# Side-chain substitutions in a minibinder for a GntR-type domain

The target is an HTH gntR-type domain-containing protein from unclassified Candidatus Omnitrophota.

Target sequence: MINFSIKFQSGVPIYEQIIYAVKKAIVSEQLRPGDTFPSVRELSKDLRINPNTAQKVIAHLVREKLLIIKPGIGSVVSELKEATDLQRKEILDTEIEKLVVEAKRLLINKKEVIDAVKSHWNLDNEE

Starting minibinder sequence: SDRIEEIIREFADNKAEMLKDFREDIKENPGGEEAKTIILLYERNFADLFEYYLEKLLEELESQ

A model of the two together, with the target as the first chain:
């Protein structure tokens, strides 16, 4: 049974928070390749969200190839794959630049940022 | 009852929105393999939507 406990924060779209929680569960191996993912109905009931929000979450995860559809079974967690060139550029160029600009604006030094990255990279004891 | 009618209306509204999303996803992914994936996804999601609202209606009837 997959535990989908999420603390929702105001000001951020709910479906984005659910998508992030799923990605986090995948990289921490709480969700493993071959695991069944909740249906729209199950997700809606477990998280108390509108079925269309649940559908948008599942559709997004299928589009990112984090879920695959197996007829007769439902949505199944996919194997992790190496980033495409576009995905690599989005992370290493675009998102990192945004992080650095905001950190510099807030006078957070480079060492603090690097230390935080190292801390989060080791997923195995912060939860 | 008013509660039952409200649930049926909500079902109709969510179904219409899901159909709109299906249309948009097909337009954005016209390739055969990607289109096939989208059809399978929405086949499941429409069935789940129906089951969700059937259960909601049954729960309402039992609470009266």
């Amino acid at each position: 049974m997959i535990n989908f406990s999420i603390k929702f924060q105001s000001g951020v779209p709910i479906y984005e928070q659910i998508i992030y929680a799923v990605k986090k569960a995948i990289v921490s191996e709480q969700l493993r390749p071959g695991d069944t993912f909740p249906s729209v109905r199950e997700l809606s009931k477990d998280l108390r969200i509108n079925p269309n929000t649940a559908q948008k979450v599942i559709a997004h995860l299928v589009r990112e190839k984090l879920l695959i559809i197996k007829p007769g079974i439902g949505s199944v967690v996919s194997e992790l794959k190496e980033a495409t060139d576009l995905q690599r550029k989005e992370i290493l160029d675009t998102e990192i630049e945004k992080l650095v600009v905001e950190a510099k604006r807030l006078l957070i030094n480079k060492k603090e940022v690097i230390d935080a990255v190292k801390s989060h990279w080791n997923l195995d004891n912060e939860e | 009852s008013d509660r039952i009618e409200e649930i049926i209306r909500e079902f109709a509204d969510n179904k219409a929105e899901m159909l709109k999303d299906f249309r948009e996803d097909i337009k954005e992914n016209p390739g055969g393999e990607e289109a096939k994936t989208i059809i399978l996804l929405y086949e499941r999601n429409f069935a789940d939507l129906f089951e969700y609202y059937l259960e909601k209606l049954l729960e309402e009837l039992e609470s009266q």

Every structure and every effect on binding described here was predicted by computation, not measured.

## The target-facing side of helix 2

The first design carried L41F/L49V, both in the binder's second helix. Leu41 had rested against the target's Ala59 and Ile69, and Leu49 against its Pro51. The design ranked worse than the starting sequence and had no reliably placed complex. Both new residues were still hydrophobic, so shape may have been the problem: phenylalanine is bulkier than leucine, while valine has less reach.

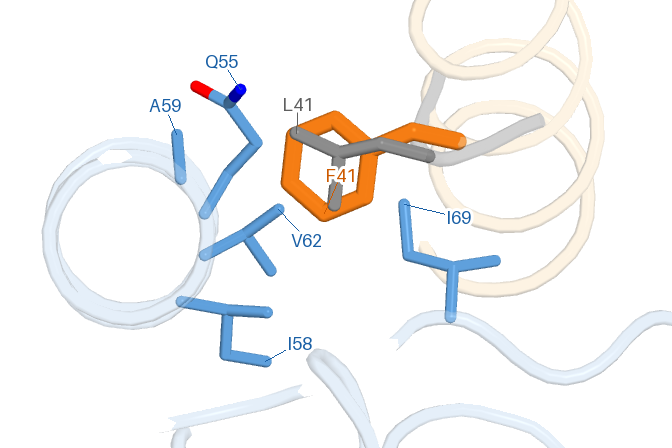
L41F near target Ala59, Val62 and Ile69, with the old side chain in gray, the new one in orange and target residues in blue. Throughout, dashed lines are the polar contacts of just the one model drawn; the text goes by what most predictions agree on, which may be fewer bonds.

Next came L40I/L41I/E51R. The binder's Leu40 had touched the target's Ile69 and Pro71, next to the patch covered by Leu41, while binder Glu51 only grazed target Arg41. This design also ranked worse, and its position on the target was uncertain. Isoleucine branches closer to the backbone than leucine and may have fitted less well, or the new arginine may have been repelled by target Arg41.

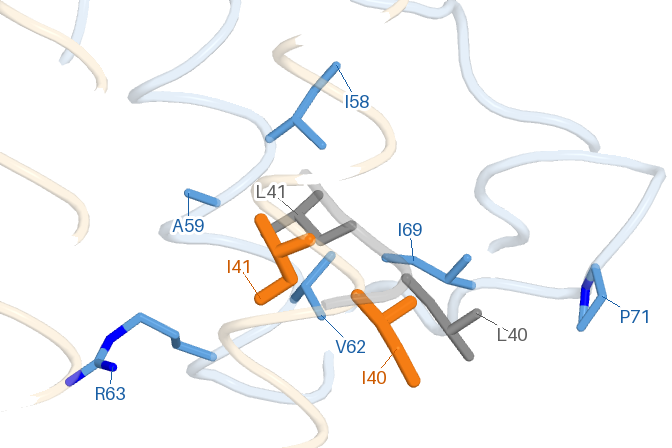
L41I and L40I near target Ala59, Val62, Ile69 and Pro71.

Y42F/N45K/L49F altered the middle of the helix. Binder Tyr42 had hydrogen-bonded to the target's Gln55, Asn45 had lain against target Val40 and Gln55, and Leu49 against target Pro51. The result ranked far worse, with no dependable binding geometry. The substitutions removed a hydroxyl, put a charge where a small neutral residue had packed, and added bulk, any of which could have contributed.

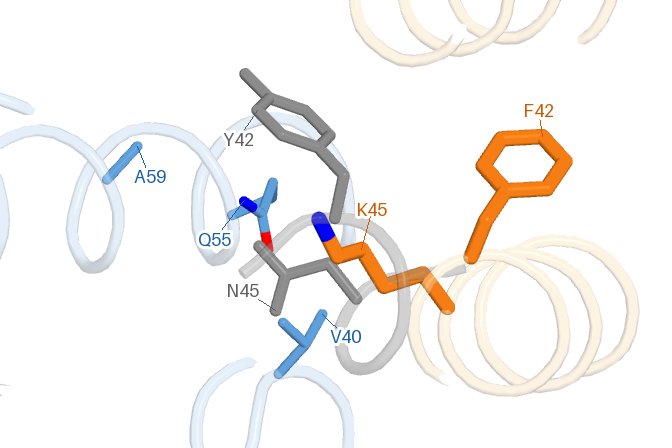
N45K and Y42F near target Val40, Gln55 and Ala59.

E55D shortened a binder glutamate that formed salt bridges with the target's Arg41 and Lys45. The ranking stayed about the same, and the substitution was not kept. Asp55 made both salt bridges and also packed against target Lys45, which suggests that an acid of either length could reach these flexible basic side chains.

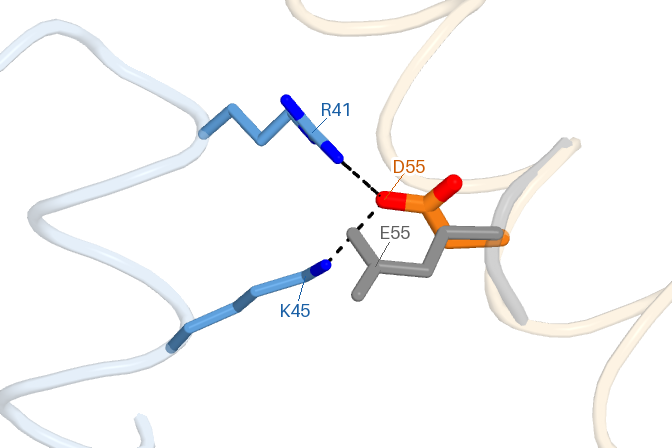
E55D beside target Arg41 and Lys45.

## Contacts shared between the two helices

In D25Q/L40Y, the first substitution neutralized a helix 1 aspartate paired with the target's Arg63. The second enlarged the leucine beside target Ile69 and Pro71. This pair ranked worse and yielded no trustworthy pose. Glutamine cannot form a salt bridge, and tyrosine may have been too large for the site, but the two effects could not be separated.

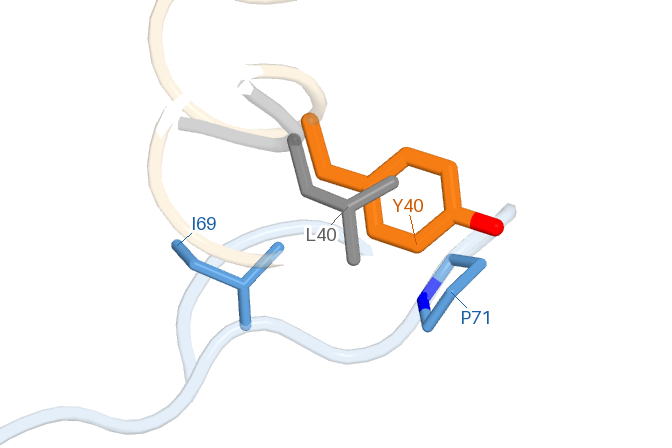
L40Y beside target Ile69 and Pro71.

N14D/Y42L/E55K changed three polar contacts. Binder Asn14 had hydrogen-bonded to the target's Asn52 and Tyr42 to its Gln55, while Glu55 had paired with its Arg41 and Lys45. The design ranked far worse, and no convincing complex emerged. A lysine facing two positive charges was a plausible cause, although the loss of the Asn14 amide or the Tyr42 ring may also have mattered.

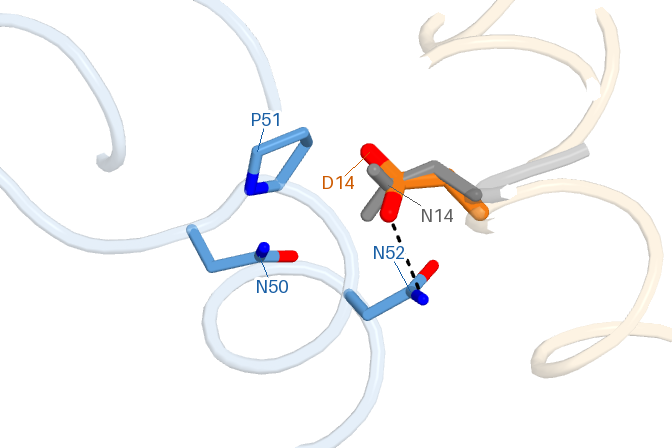
N14D near target Asn50, Pro51 and Asn52.

D48G/L49M replaced two neighbors in helix 2. Asp48 had packed against the target's Val40 and hydrogen-bonded to its backbone, and Leu49 had touched target Pro51. This design ranked better and became the parent sequence. Gly48 only brushed target Val40 and Arg41, Met49 kept the Pro51 contact, and binder Asn14 gained a backbone hydrogen bond with target Asn52.

Glycine usually destabilizes a helix, and here it also cost a hydrogen bond. Removing the side chain may have let the helix settle more comfortably or avoided the cost of partly burying a charge. The flexible methionine could equally have improved the fit.

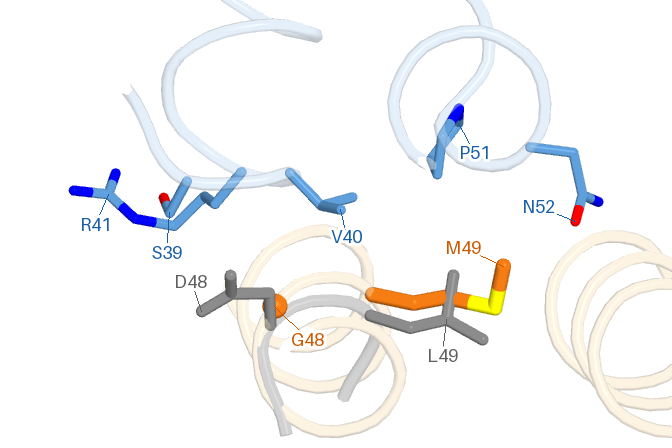
D48G and L49M near target Val40, Arg41, Pro51 and Asn52.

On that parent sequence, N14M/E34Q/G48D brought the aspartate back alongside two other substitutions. Binder Asn14 had been hydrogen-bonding to the target's Asn50 and Asn52, Glu34 had no lasting contact, and Gly48 lay lightly against target Val40 and Arg41. The combination ranked far worse and could not be placed with confidence. Methionine cannot reproduce an amide's hydrogen bonds, which offered one explanation, and the returning Asp48 offered another.

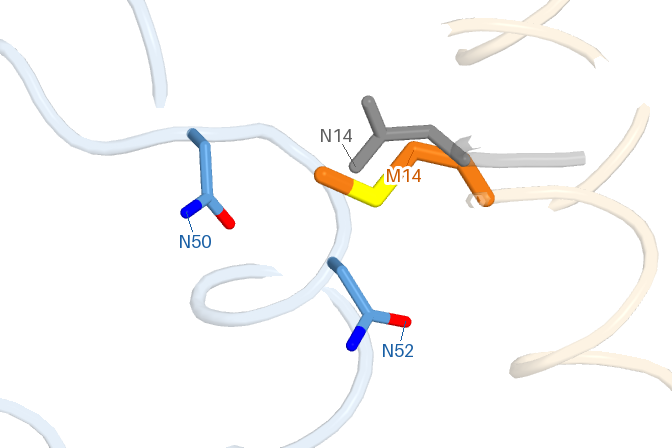
N14M beside target Asn50 and Asn52.

M18I/G48D paired the same reversion with a substitution at binder Met18, which had packed against the target's Gln55. It ranked worse. Ile18 still touched that glutamine, Asp48 regained its bond to the backbone of target Val40, and binder Leu41 reached target Val62. However, binder Asn14 lost its backbone hydrogen bond with target Asn52, and binder Tyr42 let go of target Gln55. Recovering the Asp48 hydrogen bond was evidently not enough, though either substitution could have caused the decline.

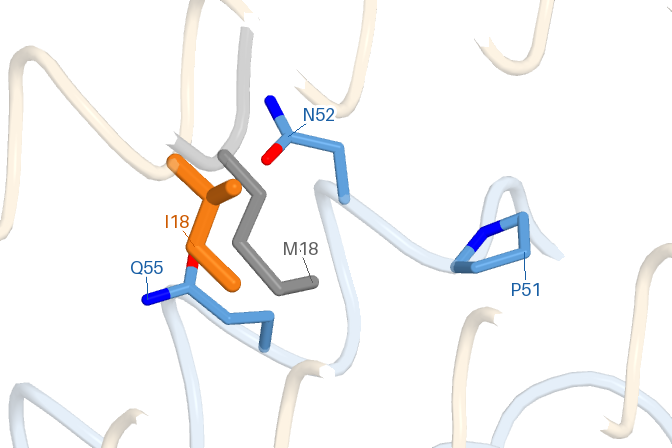
M18I near target Pro51, Asn52 and Gln55.

## Around the target's Gln55 and Ala59

L40N/L41S made two binder leucines polar. In the parent sequence, Leu40 touched the target's Pro71, and Leu41 its Ile58 and Ala59. The design ranked far worse, with no credible docked arrangement. Small polar side chains probably could not cover this nonpolar patch, and burying them without hydrogen-bond partners would be costly.

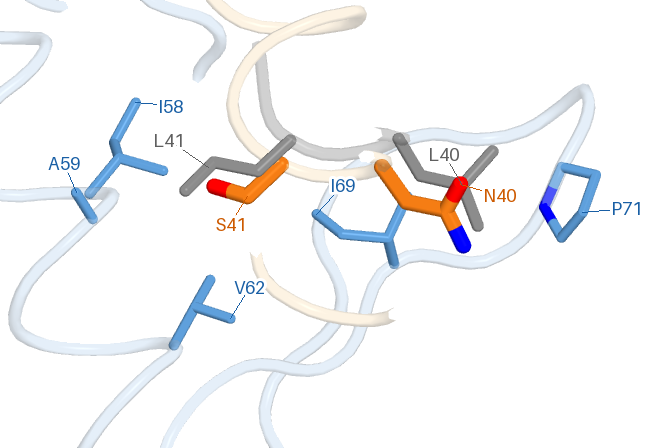
L41S and L40N near target Ile58, Ala59, Val62, Ile69 and Pro71.

M18L changed only the binder methionine lying against the target's Gln55. It ranked better and was carried forward in the parent sequence. Leu18 kept that contact while its surroundings shifted. Binder Asp21 gained a hydrogen bond to target Gln55, Glu17 packed against target Lys56, and Leu41 reached target Val62. Meanwhile, binder Glu17 lost its hydrogen bond to target Asn52, and Tyr42 lost contact with target Gln55. Leucine suits helices and is less flexible than methionine, so it may have provided a firmer surface for the glutamine.

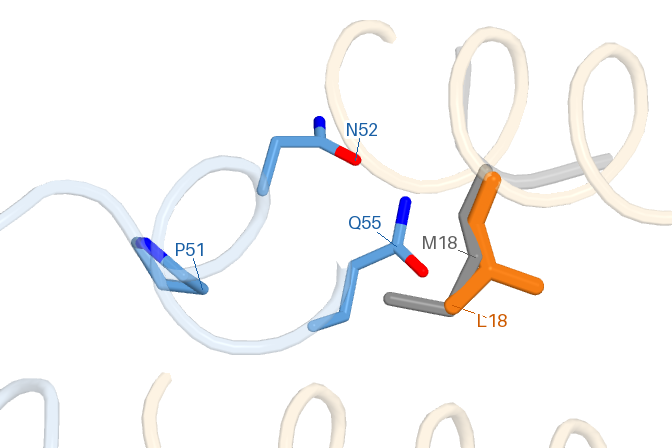
M18L near target Pro51, Asn52 and Gln55.

## The target's basic patch and neighboring strands

K56E reversed the charge of the binder's Lys56, which had no persistent contact with the target. The design ranked about level with the parent sequence and was set aside. Glu56 did form a salt bridge with target Lys45. Such a pair at the rim of an interface may add little, because water competes for both charges.

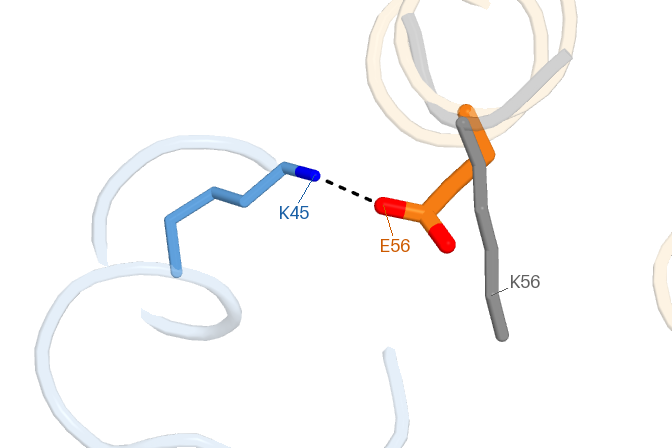
K56E beside target Lys45.

R44Y/E55D/K56E combined both earlier acidic substitutions with a new aromatic residue. Binder Arg44 had touched the target's Gly74, Glu55 had paired with its Arg41 and Lys45, and Lys56 had lacked a steady partner. The design ranked better, and all three substitutions entered the parent sequence.

Tyr44 spread across the target's Ser39, Ile69, Gly74 and Ser75. Binder Asp55 kept its salt bridges, and Glu56 and Glu59 both paired with target Lys45, although Glu51 lost a salt bridge to target Arg41. Binder Leu40 also picked up contact with target Pro71, and Asn45 with target Ile58. A flat ring suits a surface of small residues, and each acidic substitution had made little difference alone, so the tyrosine was the likeliest contributor. It was never tested by itself, however.

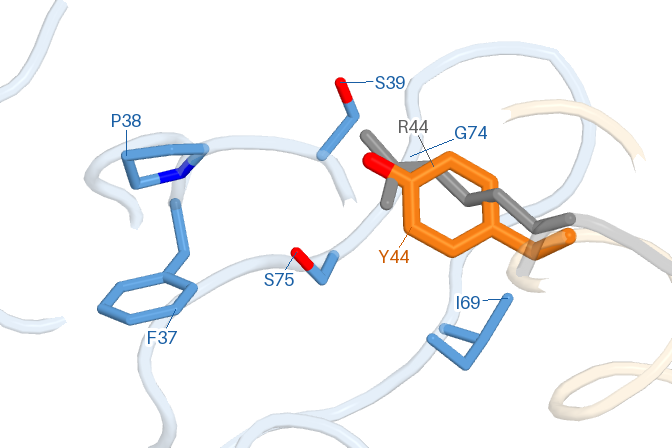
R44Y near target Ser39, Ile69, Gly74 and Ser75.

E17R/L41A/Y52L touched widely separated parts of the interface. Binder Glu17 had formed a salt bridge with the target's Lys56, and Leu41 had nestled among its Ile58, Ala59, Val62 and Ile69. Binder Tyr52 had covered target Arg41, Ser44, Lys45 and Pro51. The design ranked far worse, and its binding mode was unresolved. It set like charges together and shrank two well-packed side chains, so the damage may have come from several places.

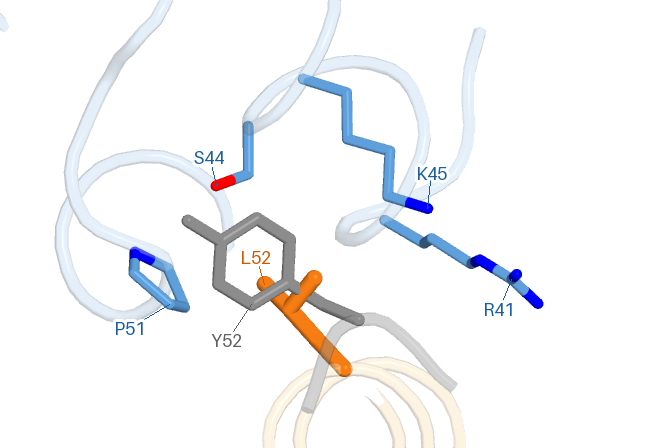
Y52L near target Arg41, Ser44, Lys45 and Pro51.

## Positions outside the contact surface

I38V trimmed a helix 2 residue that had no steady contact with the target. The ranking was essentially unchanged, and the parent sequence kept isoleucine. Val38 did not engage the target either, and the binder seemed to tolerate the loss of a methyl group.

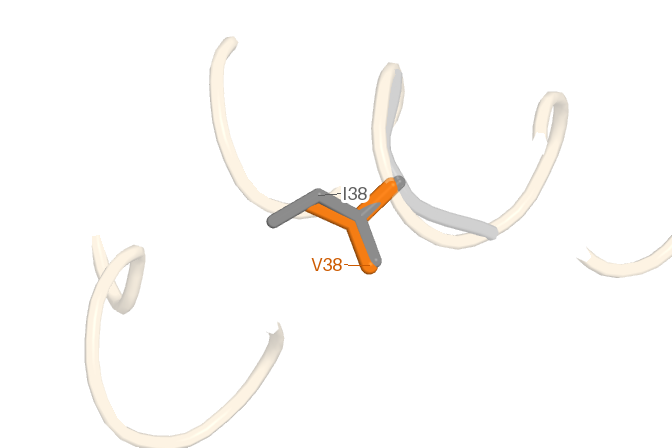
I38V, with no target residue close enough to be drawn.

L58E placed a charge near the binder's C-terminus, where Leu58 had also stayed clear of the target. This design ranked about the same and was not adopted. Glu58 found no partner, suggesting that extra negative charge offered little when it was out of reach of the target's basic residues.

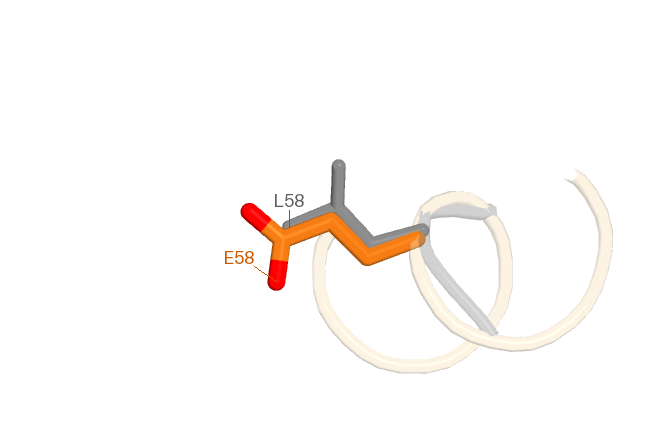
L58E, with no target residue near enough to be shown.

## The faces toward the target's Pro51 and Gln55

L18N put an amide in place of the binder leucine packed against the target's Gln55. It ranked worse. Asn18 hydrogen-bonded to that glutamine, binder Glu10 and Glu17 gained hydrogen bonds to target Asn50 and Asn52, respectively, and binder Met49 touched target Gln55. But binder Asn14 lost its hydrogen bonds with target Asn52, and Glu17 no longer packed against it. The new polar contacts apparently did not make up for these losses and the missing nonpolar packing. Asparagine's low helix propensity may have added to the cost.

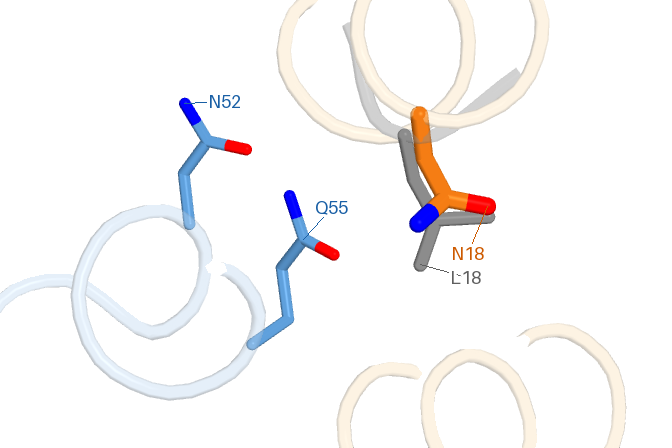
L18N beside target Asn52 and Gln55.

L18M/G48D/M49L returned three binder positions to their starting residues. Leu18 had packed against the target's Gln55, Gly48 had skimmed its Val40 and Arg41, and Met49 had touched its Pro51 and Asn52. The design ranked far worse than the parent sequence.

Asp48 again bonded to the backbone of target Val40, and binder Glu17 and Tyr42 recovered their original hydrogen bonds. In exchange, Leu49 touched only target Pro51, binder Asp21 lost its bond to target Gln55, Leu41 left target Val62, and Tyr44 left target Ser39. The reverted residues had probably helped the rest of the interface seat well, though their individual shares remained unknown.

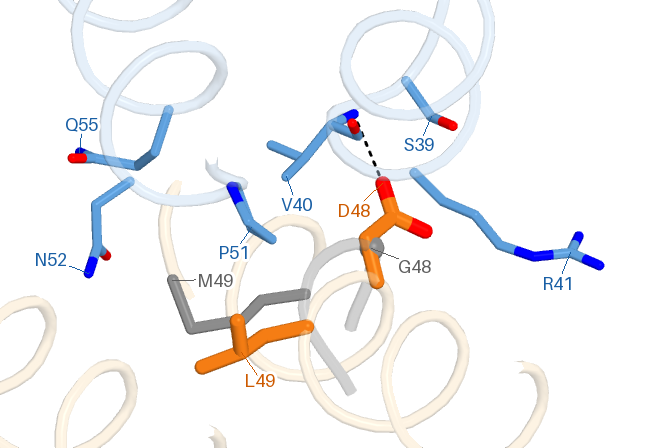
G48D and M49L near target Val40, Arg41, Pro51 and Asn52.

## The binder's periphery

K20R/E34D made a charge-preserving substitution in each helix, at positions with no regular target contact. The design ranked on a par with the parent sequence and was not retained. Neither new side chain engaged the target steadily, which probably explained the lack of effect.

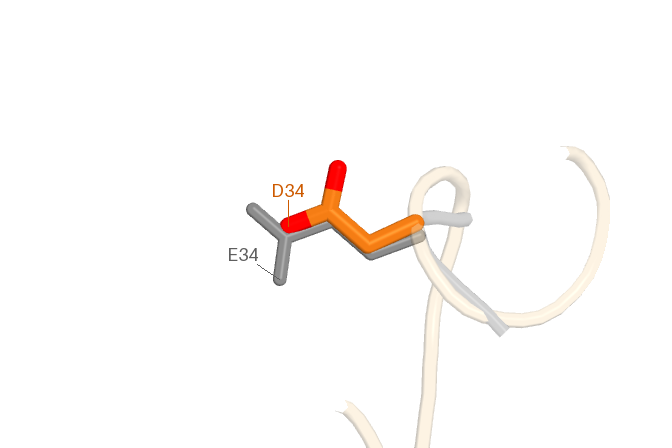
E34D, with no target residue within drawing range.

## The whole interface

The best design overall carried M18L/R44Y/D48G/L49M/E55D/K56E. It ranked far better than the starting sequence, and its interface was predicted with confidence.

Final minibinder sequence: SDRIEEIIREFADNKAELLKDFREDIKENPGGEEAKTIILLYEYNFAGMFEYYLDELLEELESQ

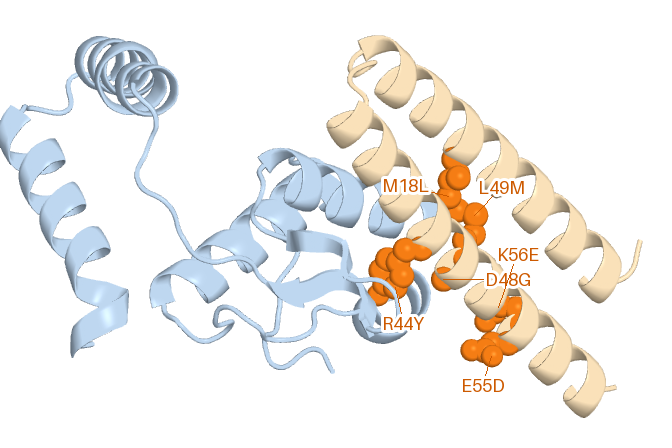
The final complex, with the target in pale blue, the binder in pale orange and the side chains that differ from the start as orange spheres.

For this target, the predictions favored a nonpolar center bordered by polar and acidic residues. On helix 2, that meant Leu41 against the target's Ile58, Ala59, Val62 and Ile69, and Leu40 against its Pro71. Binder Tyr44 covered the target's strands, and the small, neutral Asn45 fitted among target Val40, Gln55 and Ile58. Binder Met49, Tyr52 and Tyr53 gathered around target Pro51, with Gly48 favored in combination with Met49.

On helix 1, the clearest preference was for leucine at position 18, over both methionine and asparagine. The favored designs also kept an amide at binder position 14 for the target's Asn50 and Asn52, and acids at 17 and 21 for its Lys56. At binder position 55, either acid served the target's Arg41 and Lys45, while an added salt bridge from position 56 did little alone.

The predictions argued against shrinking the packing leucines or making them polar, placing positive charges opposite the target's basic residues, and restoring Asp48, although most of that evidence came from combined substitutions. Conservative changes away from the interface made little difference, and new hydrogen bonds did not improve predicted binding when they came at the expense of existing packing.